# Reading a minibinder's interface with a GntR family regulator

A phenylalanine marks this site on the target, a GntR family transcriptional regulator. It belongs to a nonpolar patch bordered by charged side chains, and an 80-residue helical minibinder is modelled against it. Every structure and binding effect described here comes from computation, and none has been measured in a laboratory.

Target: MDPQWDDSVPIYRQLRDRVVAMILEGVLKEGDPLPSVRSVAADFRLNPLTVLKGYQQLVDEQLVEKRRGRGMFVSPGARNALMKDERQRFLEDEWPRISATIQRLGLSQEELQRAAAAAQPQAAWPSATVKGAGSEGESEGEDDERSN

Starting binder: PPPPLSPDALFILQFIKAAAREIRRSGGDAAAREEAIRRFARRIRYFARRSSPEEVEAVIYYIIVDDEPLAELRRRERRR

Computed backbone of the complex, before any changes:
Amino acid sequence: MDPQWDDSVPIYRQLRDRVVAMILEGVLKEGDPLPSVRSVAADFRLNPLTVLKGYQQLVDEQLVEKRRGRGMFVSPGARNALMKDERQRFLEDEWPRISATIQRLGLSQEELQRAAAAAQPQAAWPSATVKGAGSEGESEGEDDERSN
Amino acid sequence: PPPPLSPDALFILQFIKAAAREIRRSGGDAAAREEAIRRFARRIRYFARRSSPEEVEAVIYYIIVDDEPLAELRRRERRR
Repeated sequence: MDPQWDDSVPIYRQLRDRVVAMILEGVLKEGDPLPSVRSVAADFRLNPLTVLKGYQQLVDEQLVEKRRGRGMFVSPGARNALMKDERQRFLEDEWPRISATIQRLGLSQEELQRAAAAAQPQAAWPSATVKGAGSEGESEGEDDERSN
Repeated sequence: PPPPLSPDALFILQFIKAAAREIRRSGGDAAAREEAIRRFARRIRYFARRSSPEEVEAVIYYIIVDDEPLAELRRRERRR
């Protein structure tokens, strides 16, 4: 039992959420193994059943799959499924409110396009960086575009 | 003795240790070992971006110098 868990959220859900964050950020790749239930439970002083419940939720969501005798692994397509859920939630929950606000404010297509263009990175790209043409993986300074 | 690890650092460390174990278990399969090394490196870089320099040093120490169980590390901290 690690006292740094959020008391307002079940521990198994917090475990699930941390794994999801790592998948979305590309740290856990499809086919990667998860640590064993026993190892996690020991290190966090959690009931192993709590850890298993968190892993089982990932399995139920098809983000992780059990391999007989080998433990748990990130499922094929897990990141894409997570991104699809994020997209769907945005379209269902956020976009209607945004769209209603656009209508209420009378914002024109031109105004929206100008706002979108202004949000494009003027951001501190080193001036020598050619977008997409050179090599996107090069670390040209630690600007917001790279790490933020 | 190294400083205490945050809950997030402890969690990520589980994935780092799992990759290290994969490397040790790859048993002559060069492709499997290379893949496990790439996973290990990715997780170390992820950890380093989210952790203090002291936390990074502590993790490196316990992975490379002495693979001490996290439970023992916490126990030693409490005895202070």

That phenylalanine is the target's F44. Changes are always made in the binder, and the residues they touch are the target's. Each variant is built on the best design so far and compared with it.

## The target's D32 loop and the charged rim

Q: Binder R39, on helix 2, lies against the target's D32 and P33 and forms a salt bridge with D32. Is the R39→L variant predicted to bind less or more avidly?

A: Less avidly, and the model cannot place it with confidence. Leucine lacks arginine's reach and charged head, which probably help seat the starting design against this acidic loop.

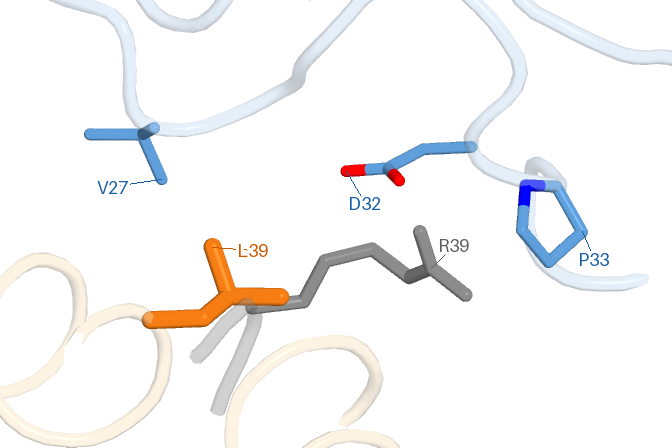
R39→L beside target V27, D32 and P33, with the old side chain gray, the new one orange and target residues blue. These views use one predicted model apiece and draw its polar contacts as dashes; the description keeps to bonds found in a majority of the models.

Q: Binder Q14 hydrogen-bonds to target S39 and D43, R42 pairs with D32, and R49 sits near the like-charged R146. How would you describe the predicted impact of Q14→S, R42→H and R49→Y?

A: Negative, most likely, with no reliable pose. The shorter serine and histidine may fall short of their partners, but the changes cannot be judged separately.

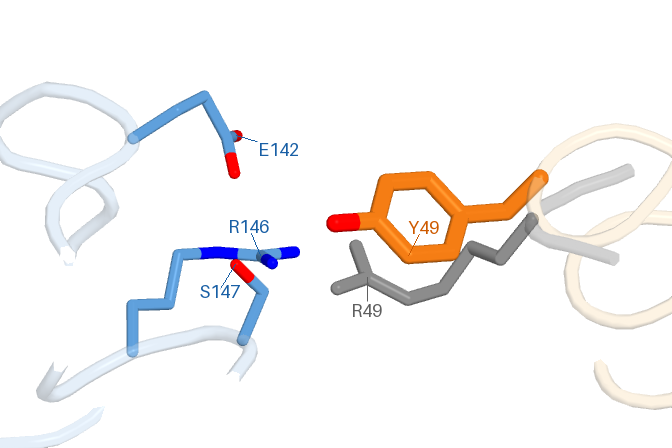
R49→Y overlaid on the earlier pose, near target E142, R146 and S147.

Q: Binder P7 touches target Q4, F11 nestles among L15, R18, V19, M22 and F44, and R78 is close to R45. Would a variant with P7→N, F11→Y and R78→Y be expected to bind the target better or worse than the best design so far?

A: Worse, and the binder's position becomes uncertain. One possible cause is the hydroxyl that Y11 would bring into largely nonpolar surroundings.

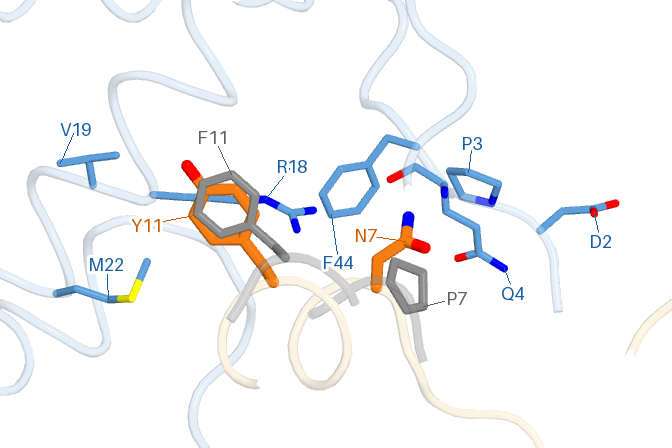
F11→Y and P7→N, with target Q4, R18, V19, M22 and F44.

Q: Binder D8 forms a salt bridge with target R18, E22 grazes P33, and R50 pairs with E25. Rank the variant carrying D8→E, E22→F and R50→I against the best design so far: which is expected to bind more strongly?

A: The best design so far; the variant finds no convincing placement. Isoleucine cannot pair with the target's E25, and the longer glutamate may meet R18 differently. Either could contribute.

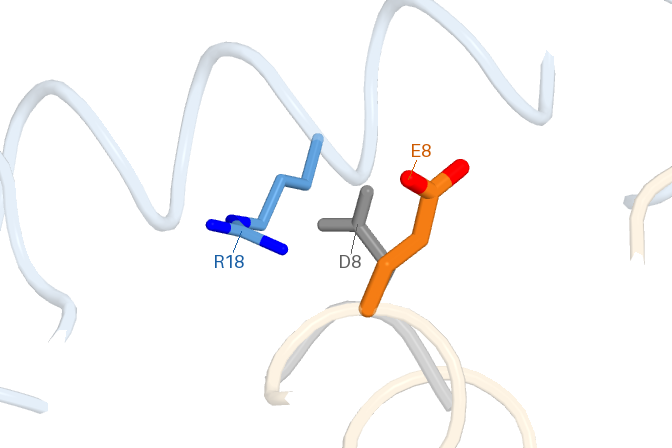
D8→E overlaid on the earlier pose, beside target R18.

Q: Binder K17 and E22 only brush the target's D43 and P33, respectively, while R49 lies near R146. Do K17→N, E22→F and R49→T cost anything in predicted binding?

A: Yes, binding is expected to weaken, and no dependable pose emerges. The old contacts are too marginal to explain this.

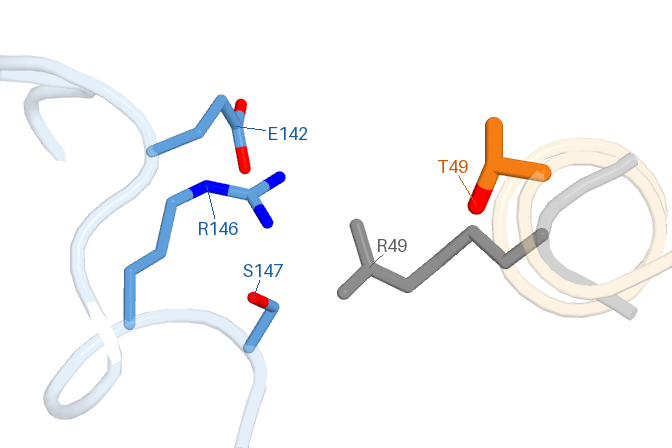
R49→T overlaid on the earlier pose, near target E142, R146 and S147.

Q: Binder R39 pairs with target D32, Y46 covers M22, E25 and V27, and R75 skims R45. With R39→K, Y46→H and R75→Q, is the binder modelled to hold less or more avidly?

A: Less avidly, with its placement unresolved. Lysine keeps the charge but lacks arginine's broad, flat head, and histidine offers less nonpolar surface than tyrosine. Both are plausible causes.

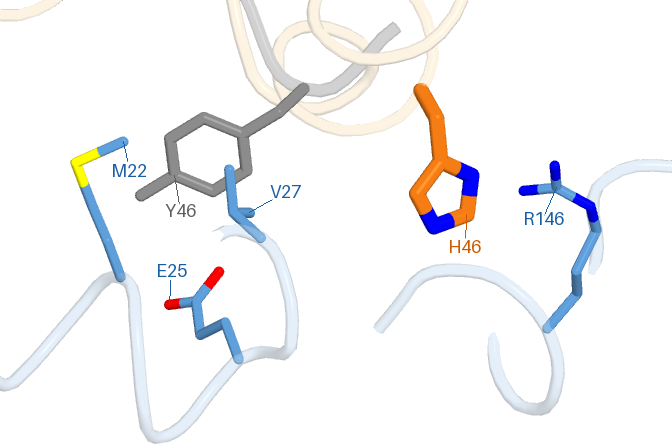
Y46→H overlaid on the earlier pose, with target M22, E25, V27 and R146.

## The nonpolar patch and its borders

Q: On binder helix 1, D8 pairs with target R18, L10 rests on F44, and F15 contacts M22, L28, L34 and P35. What is the computed impact of D8→Q, L10→D and F15→H?

A: Probably negative, and the model settles on no trustworthy arrangement. The variant gives up a charge pair and brings polar groups to nonpolar contacts, so several explanations compete.

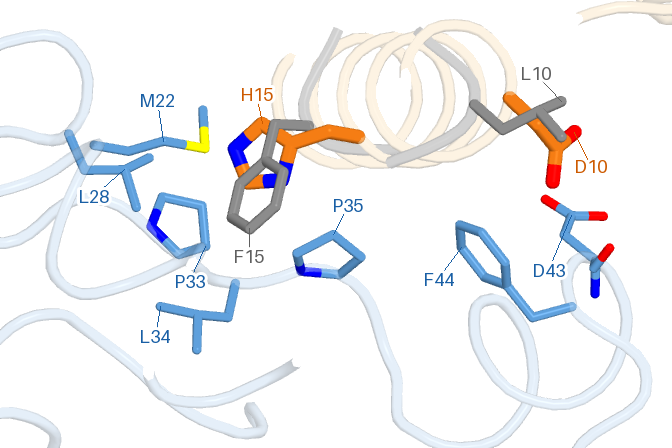
F15→H and L10→D overlaid on the earlier pose, with target M22, L28, L34, P35 and F44.

Q: Binder L10 touches target F44. Binder R42 bonds to target D32 and the V27 backbone, and R74 to D2 and the D43 backbone. Would L10→I, R42→I and R74→Q give better or worse predicted binding?

A: Neither; it is about the same. The binder adopts a different pose, however, in which none of the new residues touches the target consistently. The tie therefore says little about their roles in the original arrangement, and the starting design is retained.

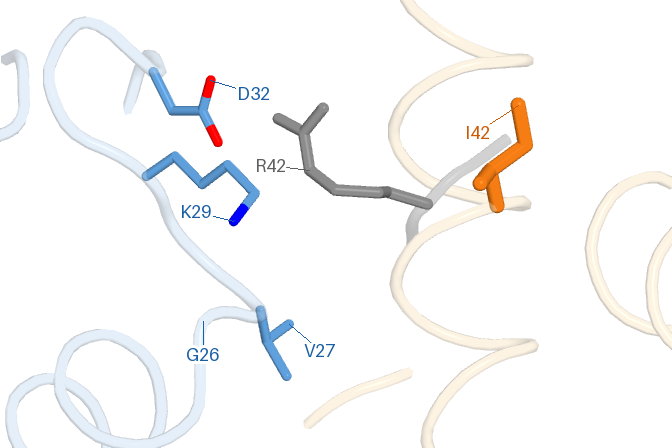
R42→I, with target G26, V27, K29 and D32.

Q: Binder P7 meets target Q4, Y46 lies over M22, E25 and V27, and R78 neighbours R45. Which ranks higher in predicted binding, the best design so far or the variant with P7→V, Y46→A and R78→K?

A: The best design so far. The variant cannot be positioned reliably. Trimming an aromatic ring to a methyl group would uncover the target's V27, a likely but unisolated cause.

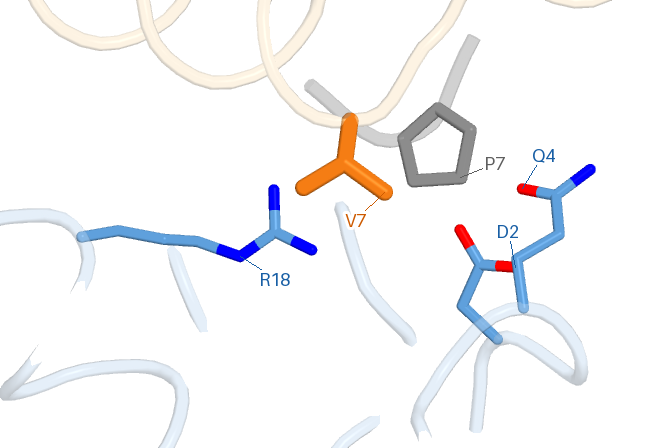
P7→V overlaid on the earlier pose, near target D2, Q4 and R18.

Q: Binder F15 fits against the target's M22, L28, L34 and P35. Does F15→H alone carry a cost in modelled binding?

A: Yes, the prediction weakens and the pose becomes doubtful. Histidine is smaller and more polar, and these neighbours offer no good side-chain partner for its nitrogens. This change could by itself account for the earlier result with D8→Q and L10→D.

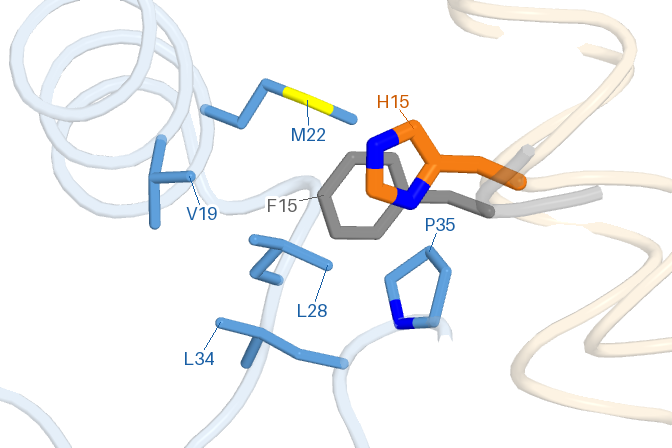
F15→H overlaid on the earlier pose, among target V19, M22, L28, L34 and P35.

Q: Binder F11 and F15 fill the nonpolar patch on either side of target M22, while R49 is near R146. Is a variant with F11→Q, F15→W and R49→H expected to bind less or more avidly?

A: Less avidly, again without a credible pose. Glutamine may be too polar for the patch, or tryptophan too bulky. The starting design remains the best design so far.

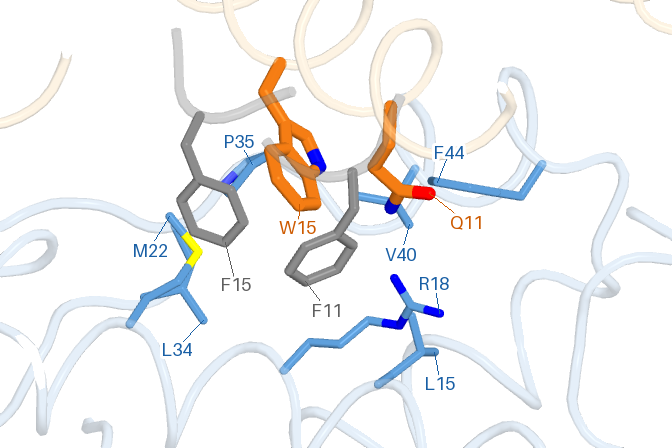
F15→W and F11→Q overlaid on the earlier pose, with target L15, M22, L34, P35 and F44.

## Around the target's D43 and V27

Q: Binder Q14, on helix 1, touches target P35, V40 and D43 and hydrogen-bonds to S39 and D43. How would you describe the predicted effect of Q14→E?

A: Positive, most likely, and the change is carried forward. The pose shifts. E14 keeps the packing and the bond to target S39 and also reaches F44, but its bond to D43 gives way to a like-charge encounter. Binder R78 no longer sits near target R45. A carboxylate is a good acceptor for serine's hydroxyl, and this, together with the new seating, may outweigh the repulsion.

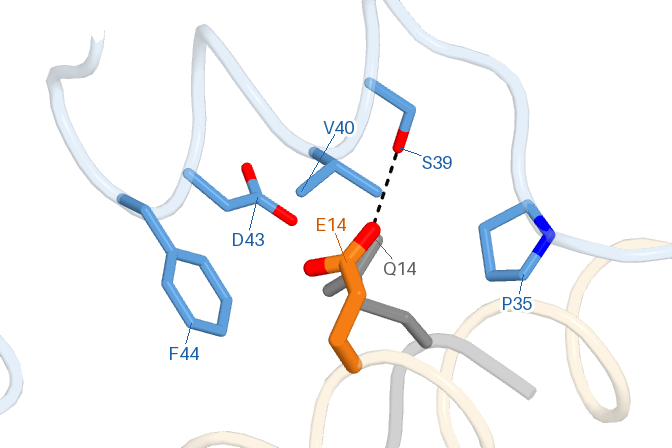
Q14→E, with target P35, S39, V40, D43 and F44.

Q: In this pose, binder P7 touches target Q4, L10 touches D2 and P3, and R43 leans on V27 while pairing with D32. Is the variant with P7→N, L10→R and R43→Y predicted to bind the target better or worse than the best design so far?

A: Far better, and all the changes are kept. The pose moves again. N7 contacts target Q4 and F44, R10 lies against F44, and Y43 stays on V27 while hydrogen-bonding to D32. Binder Y46 gains a hydrogen bond to target E25, and R39 loses its salt bridge to D32.

Tyrosine plausibly suits a spot where nonpolar V27 adjoins an acid, and arginine's long chain can cover an aromatic ring. Still, the credit belongs to the set. P7→N also appears in an earlier, weaker variant, so it is no guarantee alone.

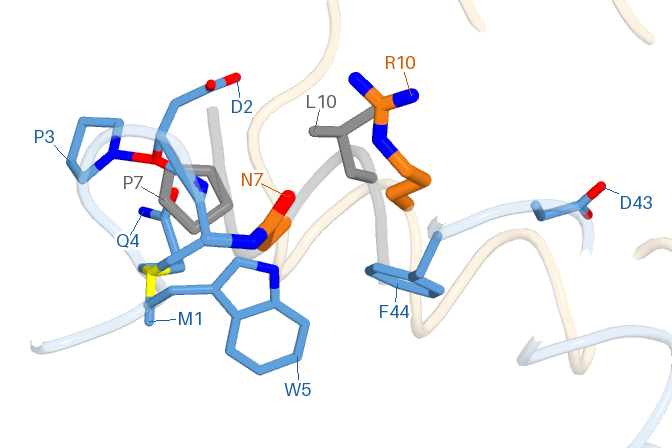
P7→N and L10→R, with target D2, P3, Q4, D43 and F44.

Q: Binder L13 and A18 make no lasting contact, while Y46 touches target M22, E25 and V27 and hydrogen-bonds to E25. Rank L13→K, A18→N and Y46→W against the best design so far: which design has the stronger predicted binding?

A: The variant appears stronger and becomes the best design so far. K13 forms a salt bridge with target D43, and N18 meets P35. W46 trades M22 and E25 for P126 while keeping V27. Binder R10 now also touches target D43, and E14 fits against S39. The lysine may offset the acidity around E14, and the broad indole may extend the packing, though their shares are unknown.

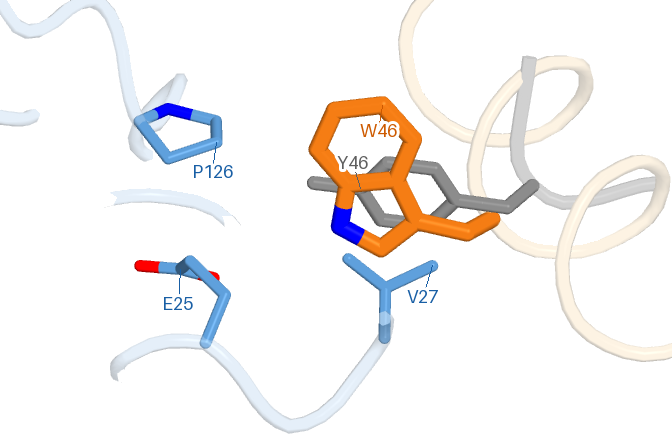
Y46→W with the old binder overlaid on the new pose, beside target E25, V27 and P126.

## From the patch to the target's P33 and the periphery

Q: Binder F11 contacts target L15, R18, V19, M22 and F44, whereas A19 and E77 have no regular partner. Do F11→L, A19→Q and E77→L cost any predicted binding?

A: No, binding holds at about the same level, and the changes are not adopted. L11 keeps target R18, M22 and F44 but loses L15 and V19. Q19 grazes P33, and L77 stays clear. Binder E14 and R42 also lose packing against target S39 and V27, respectively. In this design, a smaller nonpolar residue seems tolerable at position 11.

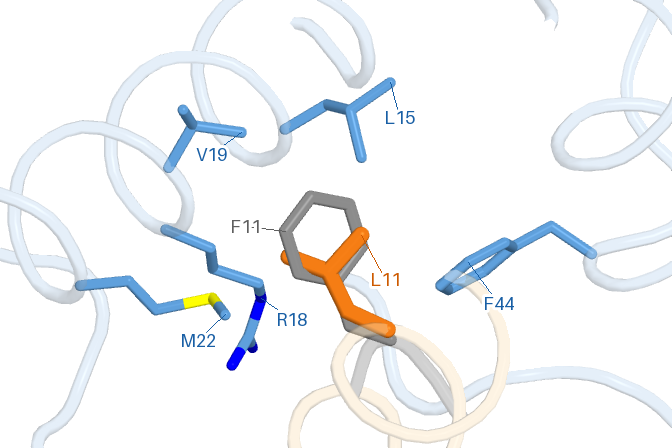
F11→L among target L15, R18, V19, M22 and F44.

Q: Binder E22, on helix 1, now has no persistent contact. Does the model have E22→R binding less or more avidly?

A: About equally avidly, so E22 stays. R22 reaches target P33, binder N18 bonds to the L34 backbone, and R39 regains its salt bridge with D32, while R42 loses its packing against V27. Extra contacts at an exposed edge may be worth little, since water competes for polar groups.

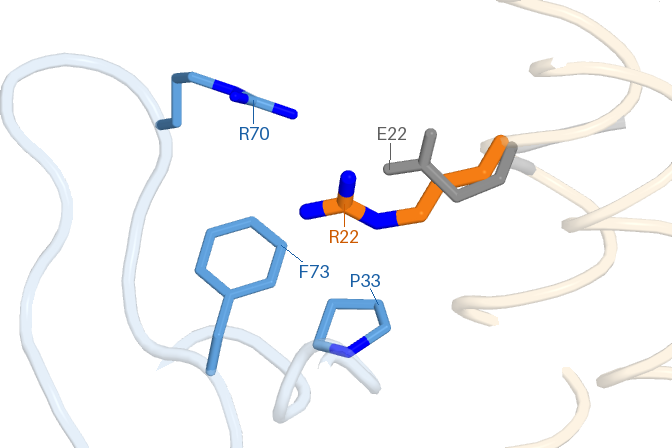
E22→R, with target P33, R70 and F73.

Q: Binder I12 brushes target M22, R39 rests on D32 and P33, and R50 forms a salt bridge with E25. What impact is predicted for I12→Q, R39→M and R50→P?

A: A strongly negative one. The pose shifts, Q12 and P50 make no sustained contact, and M39 keeps only P33. Binder R10, E14 and R42 lose packing against target D43, S39 and V27, respectively. Proline removes a charge pair and may distort helix 2, but the other changes could share the blame.

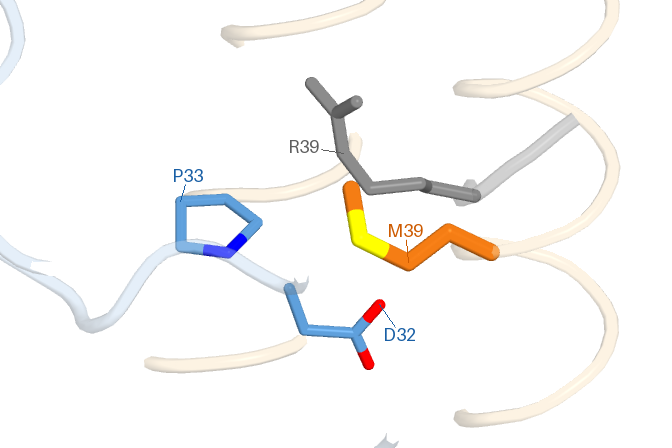
R39→M beside target D32 and P33.

Q: Binder A71, on helix 4, has no stable contact with the target. Would A71→R be predicted to bind better or worse?

A: Neither; it is about the same, and A71 is retained. The arginine finds no partner either, which probably explains the tie.

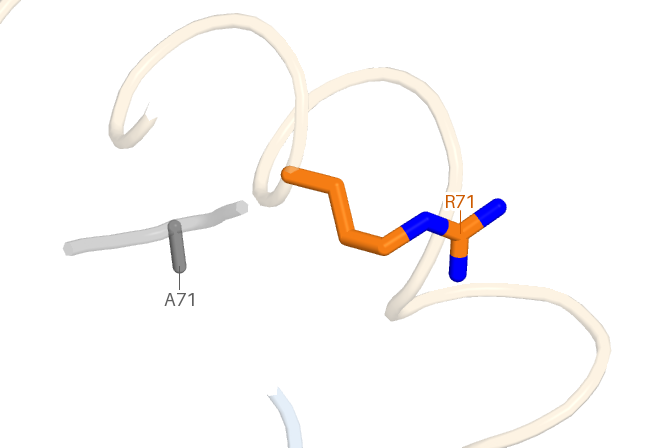
A71→R with the old binder overlaid on the new pose, and no target residue close enough to draw.

## The whole interface

The best design overall carries P7→N, L10→R, L13→K, Q14→E, A18→N, R43→Y and Y46→W. It is predicted to bind far better than the starting design, and its interface is modelled with confidence.

Final binder: PPPPLSNDARFIKEFIKNAAREIRRSGGDAAAREEAIRRFARYIRWFARRSSPEEVEAVIYYIIVDDEPLAELRRRERRR

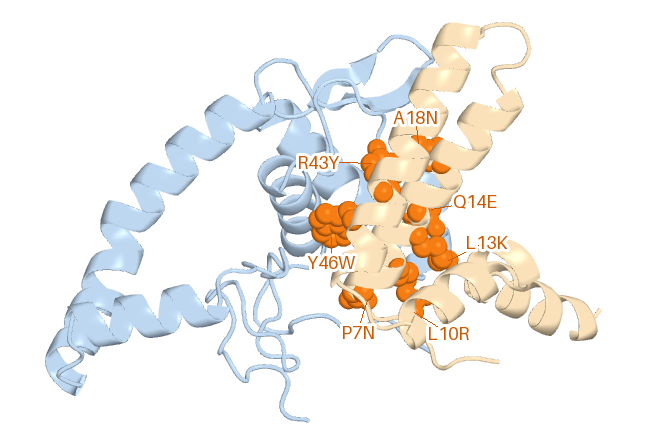
The final complex, with the target pale blue, the binder pale orange and side chains that differ from the start as orange spheres.

The predictions favor a nonpolar centre on binder helix 1. F15 covers the target's M22, L28 and P35, while F11 spans the patch from L15 to F44. Leucine appears acceptable at position 11, but histidine at 15 is unfavorable even alone.

Around that centre, they favor glutamate at binder position 14, bonded to target S39, with R10 and K13 both pairing with target D43 in the final model. Binder N7 meets the target's N-terminal loop and F44, N18 touches P35, and D8 pairs with R18. On helix 2, the favored arrangement places aromatic Y43 and W46 over target V27, R39 and R42 at the D32 loop, and R50 opposite E25. Apart from E14, F15 and R39, these preferences rest on grouped changes and modelled contacts.

The predictions argue against polar residues in the nonpolar centre and against replacing R39 with leucine. More tentatively, they discourage a small side chain at position 46 or a proline at 50. Adding arginine at the periphery, at binder position 22 or 71, brings no expected gain.